Tuning a nanobody against a MoaD/ThiS family protein

The binder covered a patch formed by a short strand, the loop leading into it, a neighboring helix and the N-terminus of the target, a MoaD/ThiS family protein from Pseudomonadota. This surface combined hydrophobic side chains and exposed backbone with several glutamates.

Target sequence: MAHIELPSQLSSLVPAQTCFEITASNLKEVFEQIDEIAPMVRSQIFDSTGAIRQFVGLFLDEHQIHEIGHGMQPVRENSRVVIMMAVAGG

Starting nanobody (VHH): EVQLQASGGGLVQAGGSLRLSCAASGRTFSILAMAWFRQAPGKEREFVTAIKWSDGSTSYTDSVKGRFTISRDNAKNTVYLEMNSLKPEDTAVYYCATVTVLFRGWEGDEELYNYWGQGTQVTVSS

Here is the predicted structure of the unmutated complex.
Amino acid sequence: MAHIELPSQLSSLVPAQTCFEITASNLKEVFEQIDEIAPMVRSQIFDSTGAIRQFVGLFLDEHQIHEIGHGMQPVRENSRVVIMMAVAGG
Amino acid sequence: EVQLQASGGGLVQAGGSLRLSCAASGRTFSILAMAWFRQAPGKEREFVTAIKWSDGSTSYTDSVKGRFTISRDNAKNTVYLEMNSLKPEDTAVYYCATVTVLFRGWEGDEELYNYWGQGTQVTVSS
């Protein structure tokens, strides 16, 4: 299973915890699975053009993803997908 | 998407047995657990039992422990509910459901199940 970690700023948009597990083969499937249970999360991470929002970091394992594109980045058994949001001063 | 087809319900005398099946199709690779819920007329739907896909661990509501057994067949993407020593209070529509996103405390929290089958009626006569 892949482990997903959302920033605490998004806790009101998920039905339970901001850390959870899914099965997926790529990042496209990760966000499709998240859509099924927490549909408002996607718009907090991506803008209307599909670009990652300015204060959001998306990480797959040890690597930052700067552009998701079509989401074909491979996700493996025990992969970690981490979303971080900068704590803005205002 | 995951589609679920529940079957095996029927009419049985108290003390009898039934076996329910729930077959999954579609994106079955995404299934992390499956469960049975039931709803009696005029009552809220309640958790009965669940099985976790990764390790086969099971949980049961107290009223069915020792009488009901959940099992799975990985090759067929199917779970079974063997119901023994049936009582009139077991009369309900039985629904199977899946989780494809695994949170802590998922077992009895129906809001965390994202795919549901059509129910199958179980009627236990006295």
């Amino acid at each position: 299973m892949a482990h997903i970690e959302l920033p605490s700023q998004l806790s009101s948009l998920v039905p339970a915890q901001t850390c959870f597990e899914i099965t997926a083969s790529n990042l496209k499937e990760v966000f499709e699975q998240i859509d099924e249970i927490a549909p408002m999360v996607r718009s907090q991470i991506f803008d209307s053009t599909g670009a990652i929002r300015q204060f959001v970091g998306l990480f797959l394992d040890e690597h930052q993803i700067h552009e998701i594109g079509h989401g074909m980045q491979p996700v493996r058994e025990n992969s970690r997908v981490v979303i971080m949001m900068a704590v803005a001063g205002g | 998407e995951v589609q679920l087809q529940a079957s095996g319900g029927g009419l049985v005398q108290a003390g009898g047995s039934l076996r329910l099946s729930c077959a999954a199709s579609g994106r079955t690779f995404s299934i992390l657990a499956m469960a049975w819920f039931r709803q009696a007329p005029g009552k809220e739907r309640e958790f009965v039992t669940a099985i976790k896909w990764s390790d086969g661990s099971t949980s049961y509501t107290d009223s069915v422990k020792g009488r009901f057994t959940i099992s799975r067949d990985n090759a067929k993407n199917t779970v079974y509910l063997e119901m023994n020593s049936l009582k009139p209070e077991d009369t309900a529509v039985y629904y199977c459901a899946t989780v494809t996103v695994l949170f802590r405390g998922w077992e009895g929290d129906e809001e965390l199940y994202n795919y549901w089958g059509q129910g199958t009626q179980v009627t236990v006569s006295s």

Numbering is sequential along each chain, with no antibody scheme applied. All structures and binding effects here were computed, and only experiments could confirm them.

At the start, the binder's CDR3 made most of the contacts. V101 lay against target F20, I22 and I37, L102 formed a backbone hydrogen bond with target E21, and F103 reached from the target's P15 loop across to I37. In CDR1, binder R27 paired with target E32, while binder L32 covered target M1 and I22. Every mutation below was in the binder, and each trial was built on and compared with the reference, meaning the best design up to that point.

Trial 1, L32Q, ranked worse than the start. Glutamine kept leucine's contacts with target M1 and I22 and added hydrogen bonds to T23, but binder L112 and Y115 lost their packing against target P15 and E36. The new bonds may not have repaid the cost of taking an amide out of water and setting it against nonpolar groups.

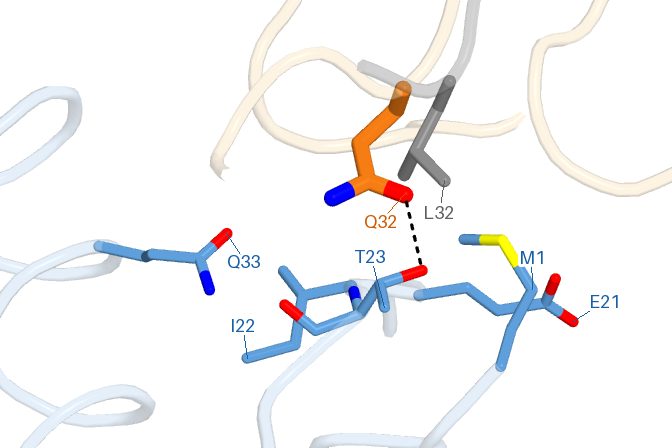
L32Q beside target M1, I22 and T23, with the old side chain in gray, the new one in orange and target residues in blue. These views use one predicted model apiece and draw its polar contacts as dashes; a bond that most other predictions lack is treated as absent in the text.

Trial 2, R27K/S30F/F103W, gave a far poorer predicted binder, which could not be placed reliably on the target. The mutations altered the salt bridge to target E32, put a ring where serine had grazed Q33, and enlarged the aromatic lying between P15 and I37. Tryptophan may have been too bulky, but its effect could not be separated from the others.

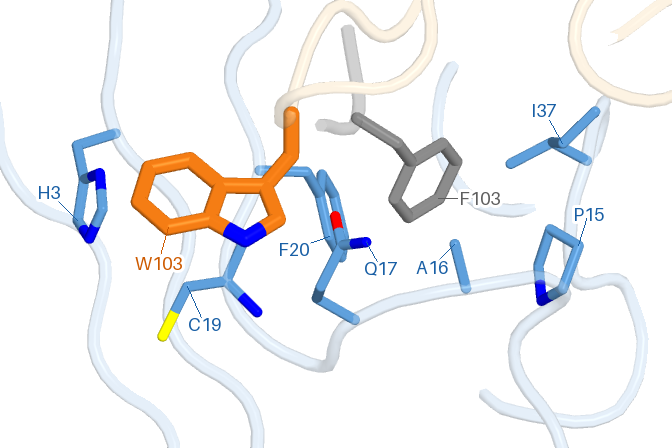
F103W overlaid on the earlier design's pose, near target P15, A16, Q17, F20 and I37.

In trial 3, the CDR3 mutation R104Y scored below the reference. The hydrogen bond to target Q17 survived, as it came from the binder's backbone, so the contacts did not explain the drop.

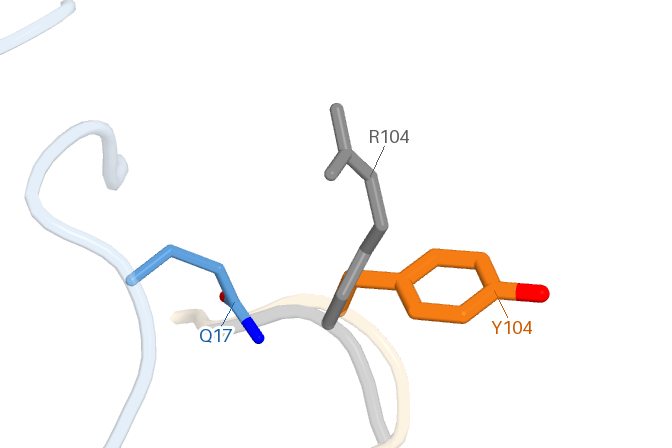
R104Y next to target Q17.

With L32Y/L112F/N114Y, trial 4 ranked far worse and produced no dependable pose. Larger aromatics replaced the leucines against target M1, I22 and P15, along with an asparagine at the fringe of E36 and I37. Crowding was plausible, though at which position remained unknown.

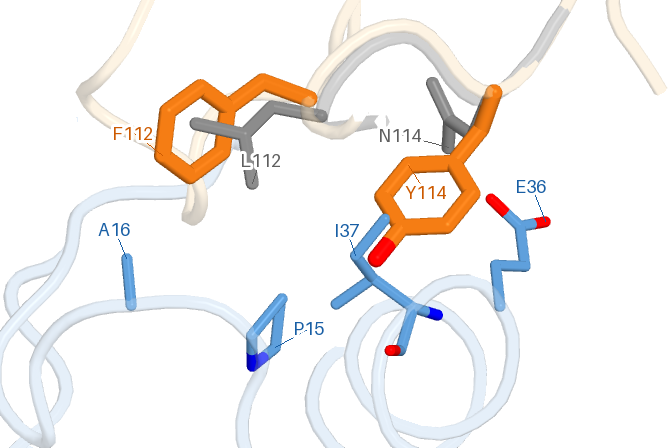
N114Y and L112F superimposed on the earlier pose, with target P15, A16, E36 and I37.

Trial 5 made F29V in CDR1 and scored about level with the reference, which was retained. The ring had rested on target E29, whereas valine only brushed T23. Binder R27 gained a salt bridge to E29 and binder T100 lost its hydrogen bond to target E36, changes that may have roughly canceled.

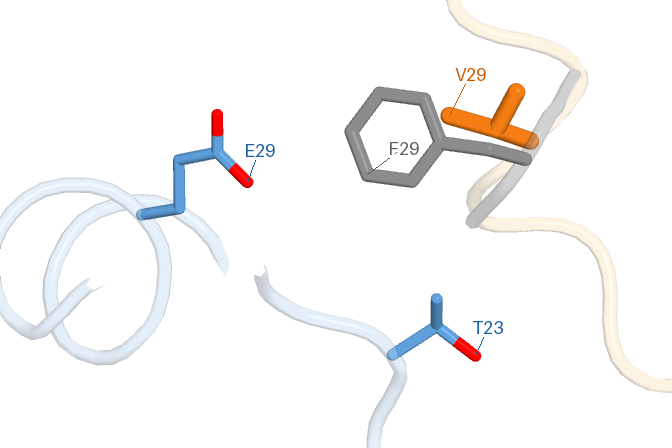
F29V near target T23 and E29.

Trial 6, L32A/S54K/G108V, was less likely to bind, by the model. Alanine gave up most of leucine's contact with target M1 and I22. In CDR2, K54 formed a salt bridge with target E77, while position 108 had no lasting contact before or after. Binder T100, L102 and L112 also lost interactions. The lost packing may have outweighed the new charge pair.

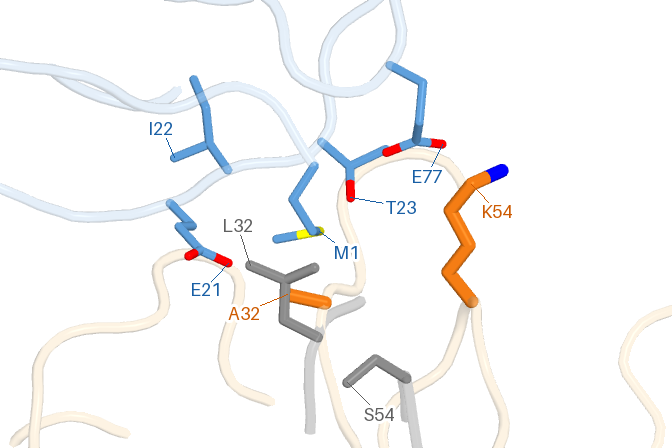
L32A and S54K with target M1, I22, T23 and E77.

In trial 7, F103Y was predicted to destabilize the complex severely, leaving its arrangement uncertain. Phenylalanine had fitted against target P15, A16, Q17, F20 and I37. Since tyrosine adds only a hydroxyl, this largely nonpolar site probably lacked either the room or a hydrogen-bond partner for it.

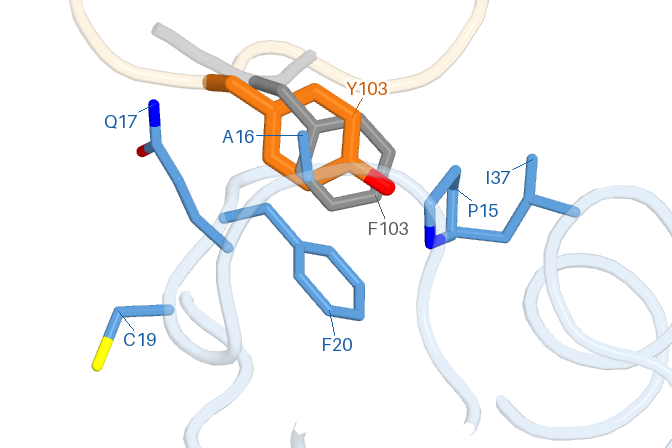
F103Y among target P15, A16, Q17, F20 and I37.

Trial 8, S30K, scored above the reference and replaced it. Serine had hardly reached target Q33, but lysine lay along it and formed a salt bridge with E36. A long, positive side chain seemed to suit this acidic helix, even though binder R27 lost its pairing with target E32, T100 its hydrogen bond to E36, and Y115 its packing there.

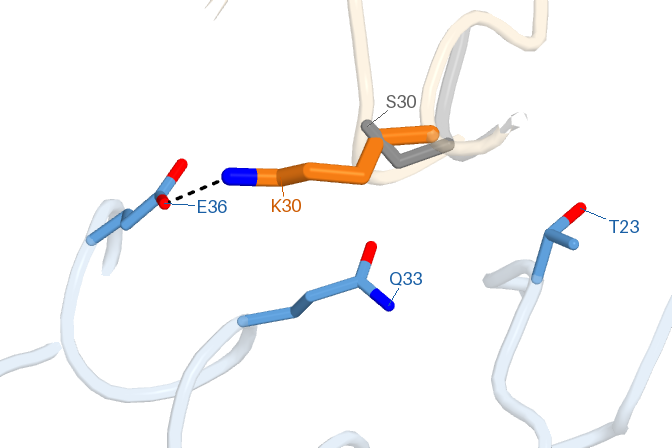
S30K beside target T23, Q33 and E36.

F29S, in trial 9, ranked worse than the new reference. By then the phenylalanine only skimmed target T23 and E29, and serine kept just a faint touch on T23, so the contacts explained little. Given that valine had been tolerated, some nonpolar bulk here may have supported the shape of CDR1.

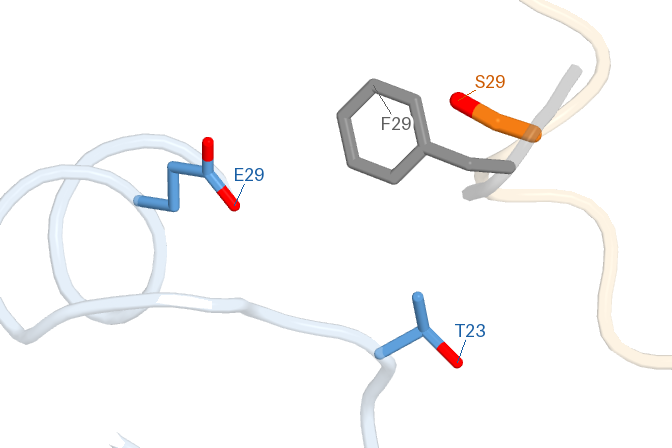
F29S near target T23 and E29.

Trial 10, T100V/V101H/L102H, scored far below the reference, with no trustworthy binding mode. T100 had been making only marginal contacts, but V101 sat on target F20, I22 and I37, and L102 on M1 and E21. Polar histidine rings likely fitted these places poorly, although none of the mutations was tested alone.

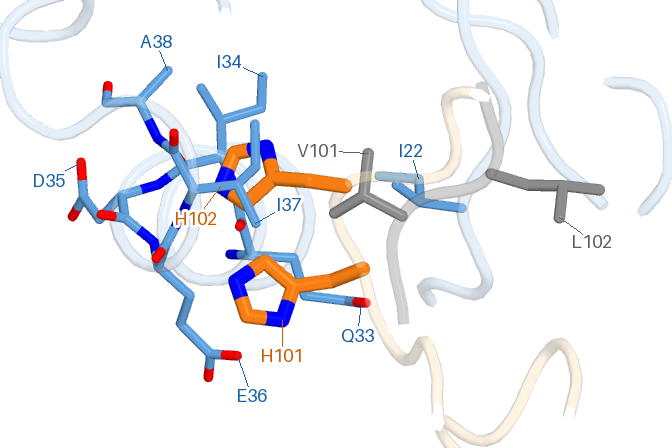
V101H and L102H laid onto the earlier pose, with target I22, Q33, E36 and I37.

In trial 11, F29L/N114D/Y115F made a much poorer predicted binder whose position on the target was unresolved. Binder F29 had been peripheral, while N114 and Y115 both hydrogen-bonded to target E36. Aspartate would bring a like charge toward that glutamate, and phenylalanine lacks tyrosine's hydroxyl, so either could have contributed.

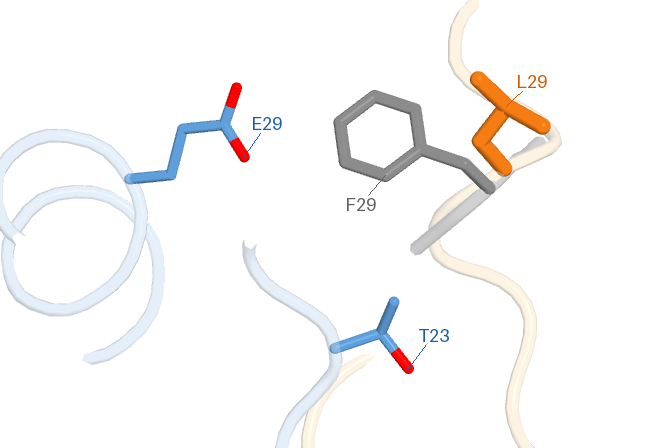
F29L overlaid on the earlier pose, beside target T23 and E29.

Trial 12, K30R/F103S/L112Q, was far less likely to bind, by the model, and yielded no reliable complex. Arginine preserved the charge that had paired with target E36. The other mutations removed the ring lying on target P15, A16, Q17 and F20 and made the side chain beside P15 polar, so they were the likelier culprits.

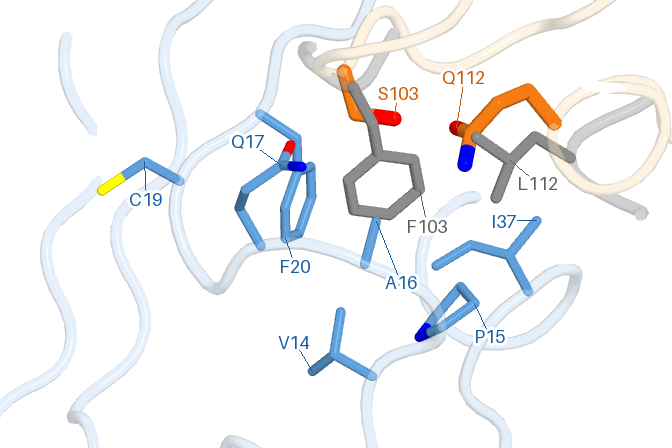
F103S and L112Q placed on the earlier pose, near target P15, A16, Q17 and F20.

Trial 13, N114Q, was predicted to stabilize the complex and became the reference, with K30 retained. Asparagine's hydrogen bond to target E36 gave way to packing against I37, and binder L112 shifted from target P15 to A16. The extra methylene probably helped the side chain reach the isoleucine while keeping a polar tip.

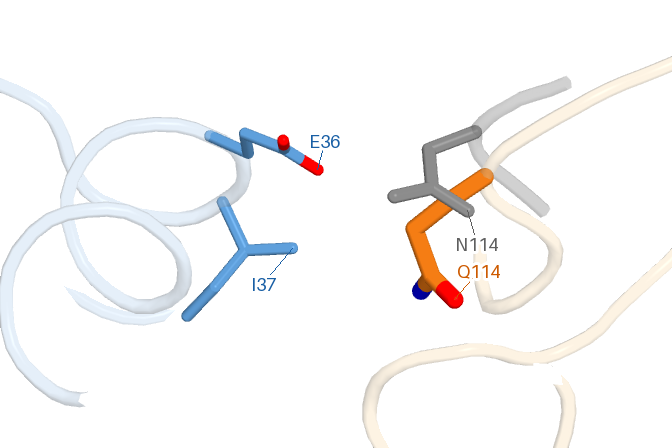
N114Q beside target E36 and I37.

Trial 14, L32F/S54K/E111R, gave a better predicted binder, and all three mutations were carried forward. F32 lay on target M1 without leucine's contact to I22. K54 again formed a salt bridge with target E77, where serine had merely grazed M1. Position 111 made no persistent contact, although swapping a negative charge for a positive one may have suited the acidic target. The gain belonged to the set as a whole.

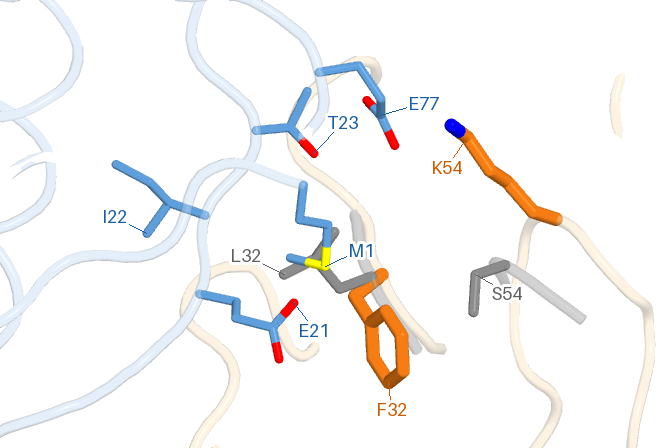
L32F and S54K with target M1, I22 and E77.

In trial 15, R104H left the ranking essentially unchanged, and arginine stayed. The backbone hydrogen bond to target Q17 persisted, as it had with tyrosine. Why histidine was tolerated and tyrosine was not remained unclear from the contacts.

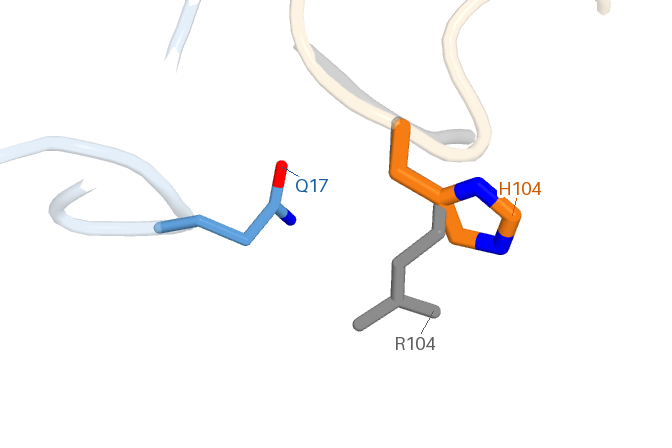
R104H next to target Q17.

Trial 16, F32Q, ranked far worse. Glutamine still touched target M1 and added a hydrogen bond to T23, while binder L102 lost its packing on target E21 and F103 gained contact with I37. Glutamine had now fallen short of both leucine and phenylalanine, suggesting that hydrophobic cover for the methionine mattered more than a bond to T23.

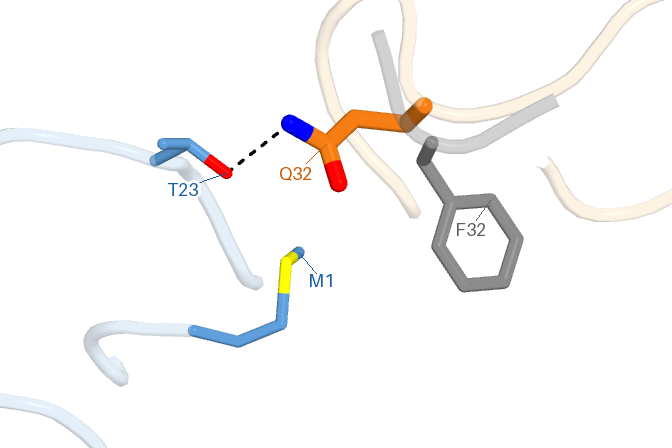
F32Q beside target M1 and T23.

F29M/L102A/F103L, in trial 17, scored far below the reference and had no convincing pose. The mutations replaced the ring on target E29, trimmed the side chain against M1 and E21, and removed the aromatic beside F20. Alanine could in principle keep the backbone bond to E21, so lost side-chain packing was a reasonable, if unproven, explanation.

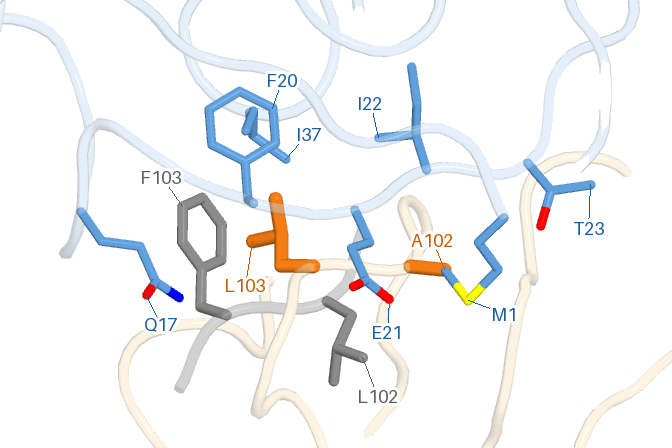
F103L and L102A with target M1, Q17, F20, E21 and I37.

In trial 18, V101W was predicted to destabilize the complex greatly, and no docking arrangement was credible. Valine had nestled against target F20, I22 and I37. Tryptophan is also hydrophobic but much larger, so it probably could not fit without displacing the neighboring backbone from the target's strand.

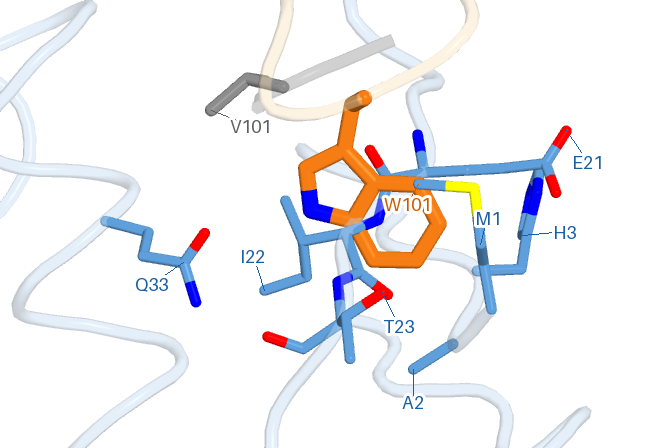
V101W superimposed on the earlier pose, near target M1, H3, E21 and I22.

Trial 19, F32D/F103Y/L112M, ranked far worse, with the binder's placement uncertain. It put a charge where phenylalanine had covered target M1, changed the leucine against A16, and repeated the tyrosine substitution near F20. F103Y alone had been enough for such a result earlier, so little could be concluded about the other two.

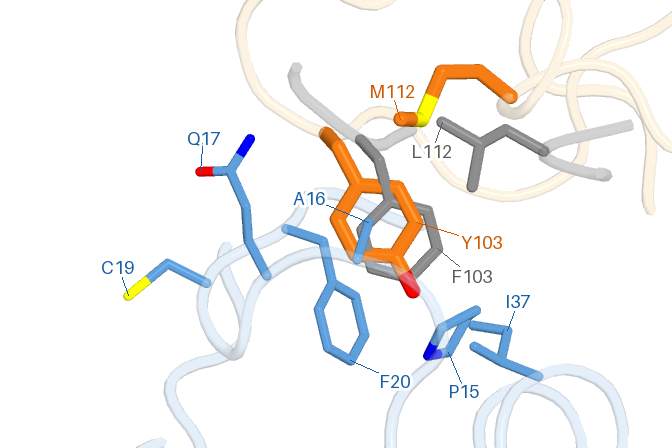
F103Y and L112M with target P15, A16, Q17 and F20.

The best design overall came from trial 14 and carried S30K/L32F/S54K/E111R/N114Q. It was a far better predicted binder than the start, with a confidently modelled interface in which binder R27 paired with both E29 and E32 of the target.

Final nanobody: EVQLQASGGGLVQAGGSLRLSCAASGRTFKIFAMAWFRQAPGKEREFVTAIKWKDGSTSYTDSVKGRFTISRDNAKNTVYLEMNSLKPEDTAVYYCATVTVLFRGWEGDERLYQYWGQGTQVTVSS

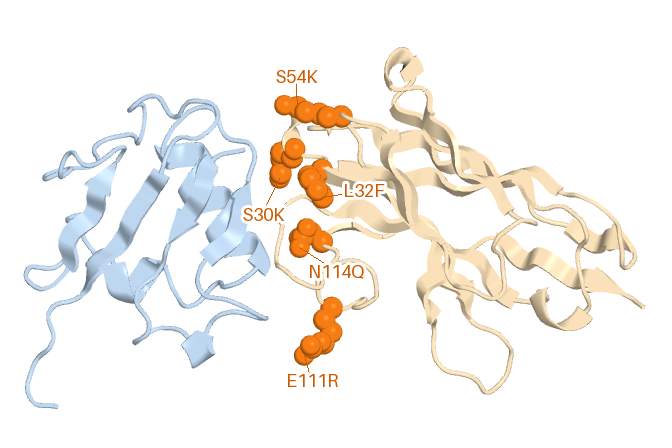
The final complex, with the target in pale blue, the binder in pale orange and the side chains that differ from the start as orange spheres.

For this target, the predictions favored a closely fitted hydrophobic center. That meant a small nonpolar side chain at binder 101 against target F20, I22 and I37, and phenylalanine at 103 against the P15 loop and F20. Leucine at 102 was retained throughout, and backbone hydrogen bonds from 102 and 104 held target E21 and Q17. Binder 32 did best with leucine or phenylalanine over target M1.

Around that center, the predictions favored positive side chains facing the glutamates, most clearly binder K30 at target E36. The best design also had R27 on the same helix and K54 at target E77, though neither was tested alone. Glutamine at binder 114 suited target I37, with L112 and Y115 completing that edge. The changes to avoid, by the model, were a bulky ring at 101, a hydroxyl on the ring at 103 and glutamine at 32, and to a lesser degree serine at 29 or tyrosine at 104.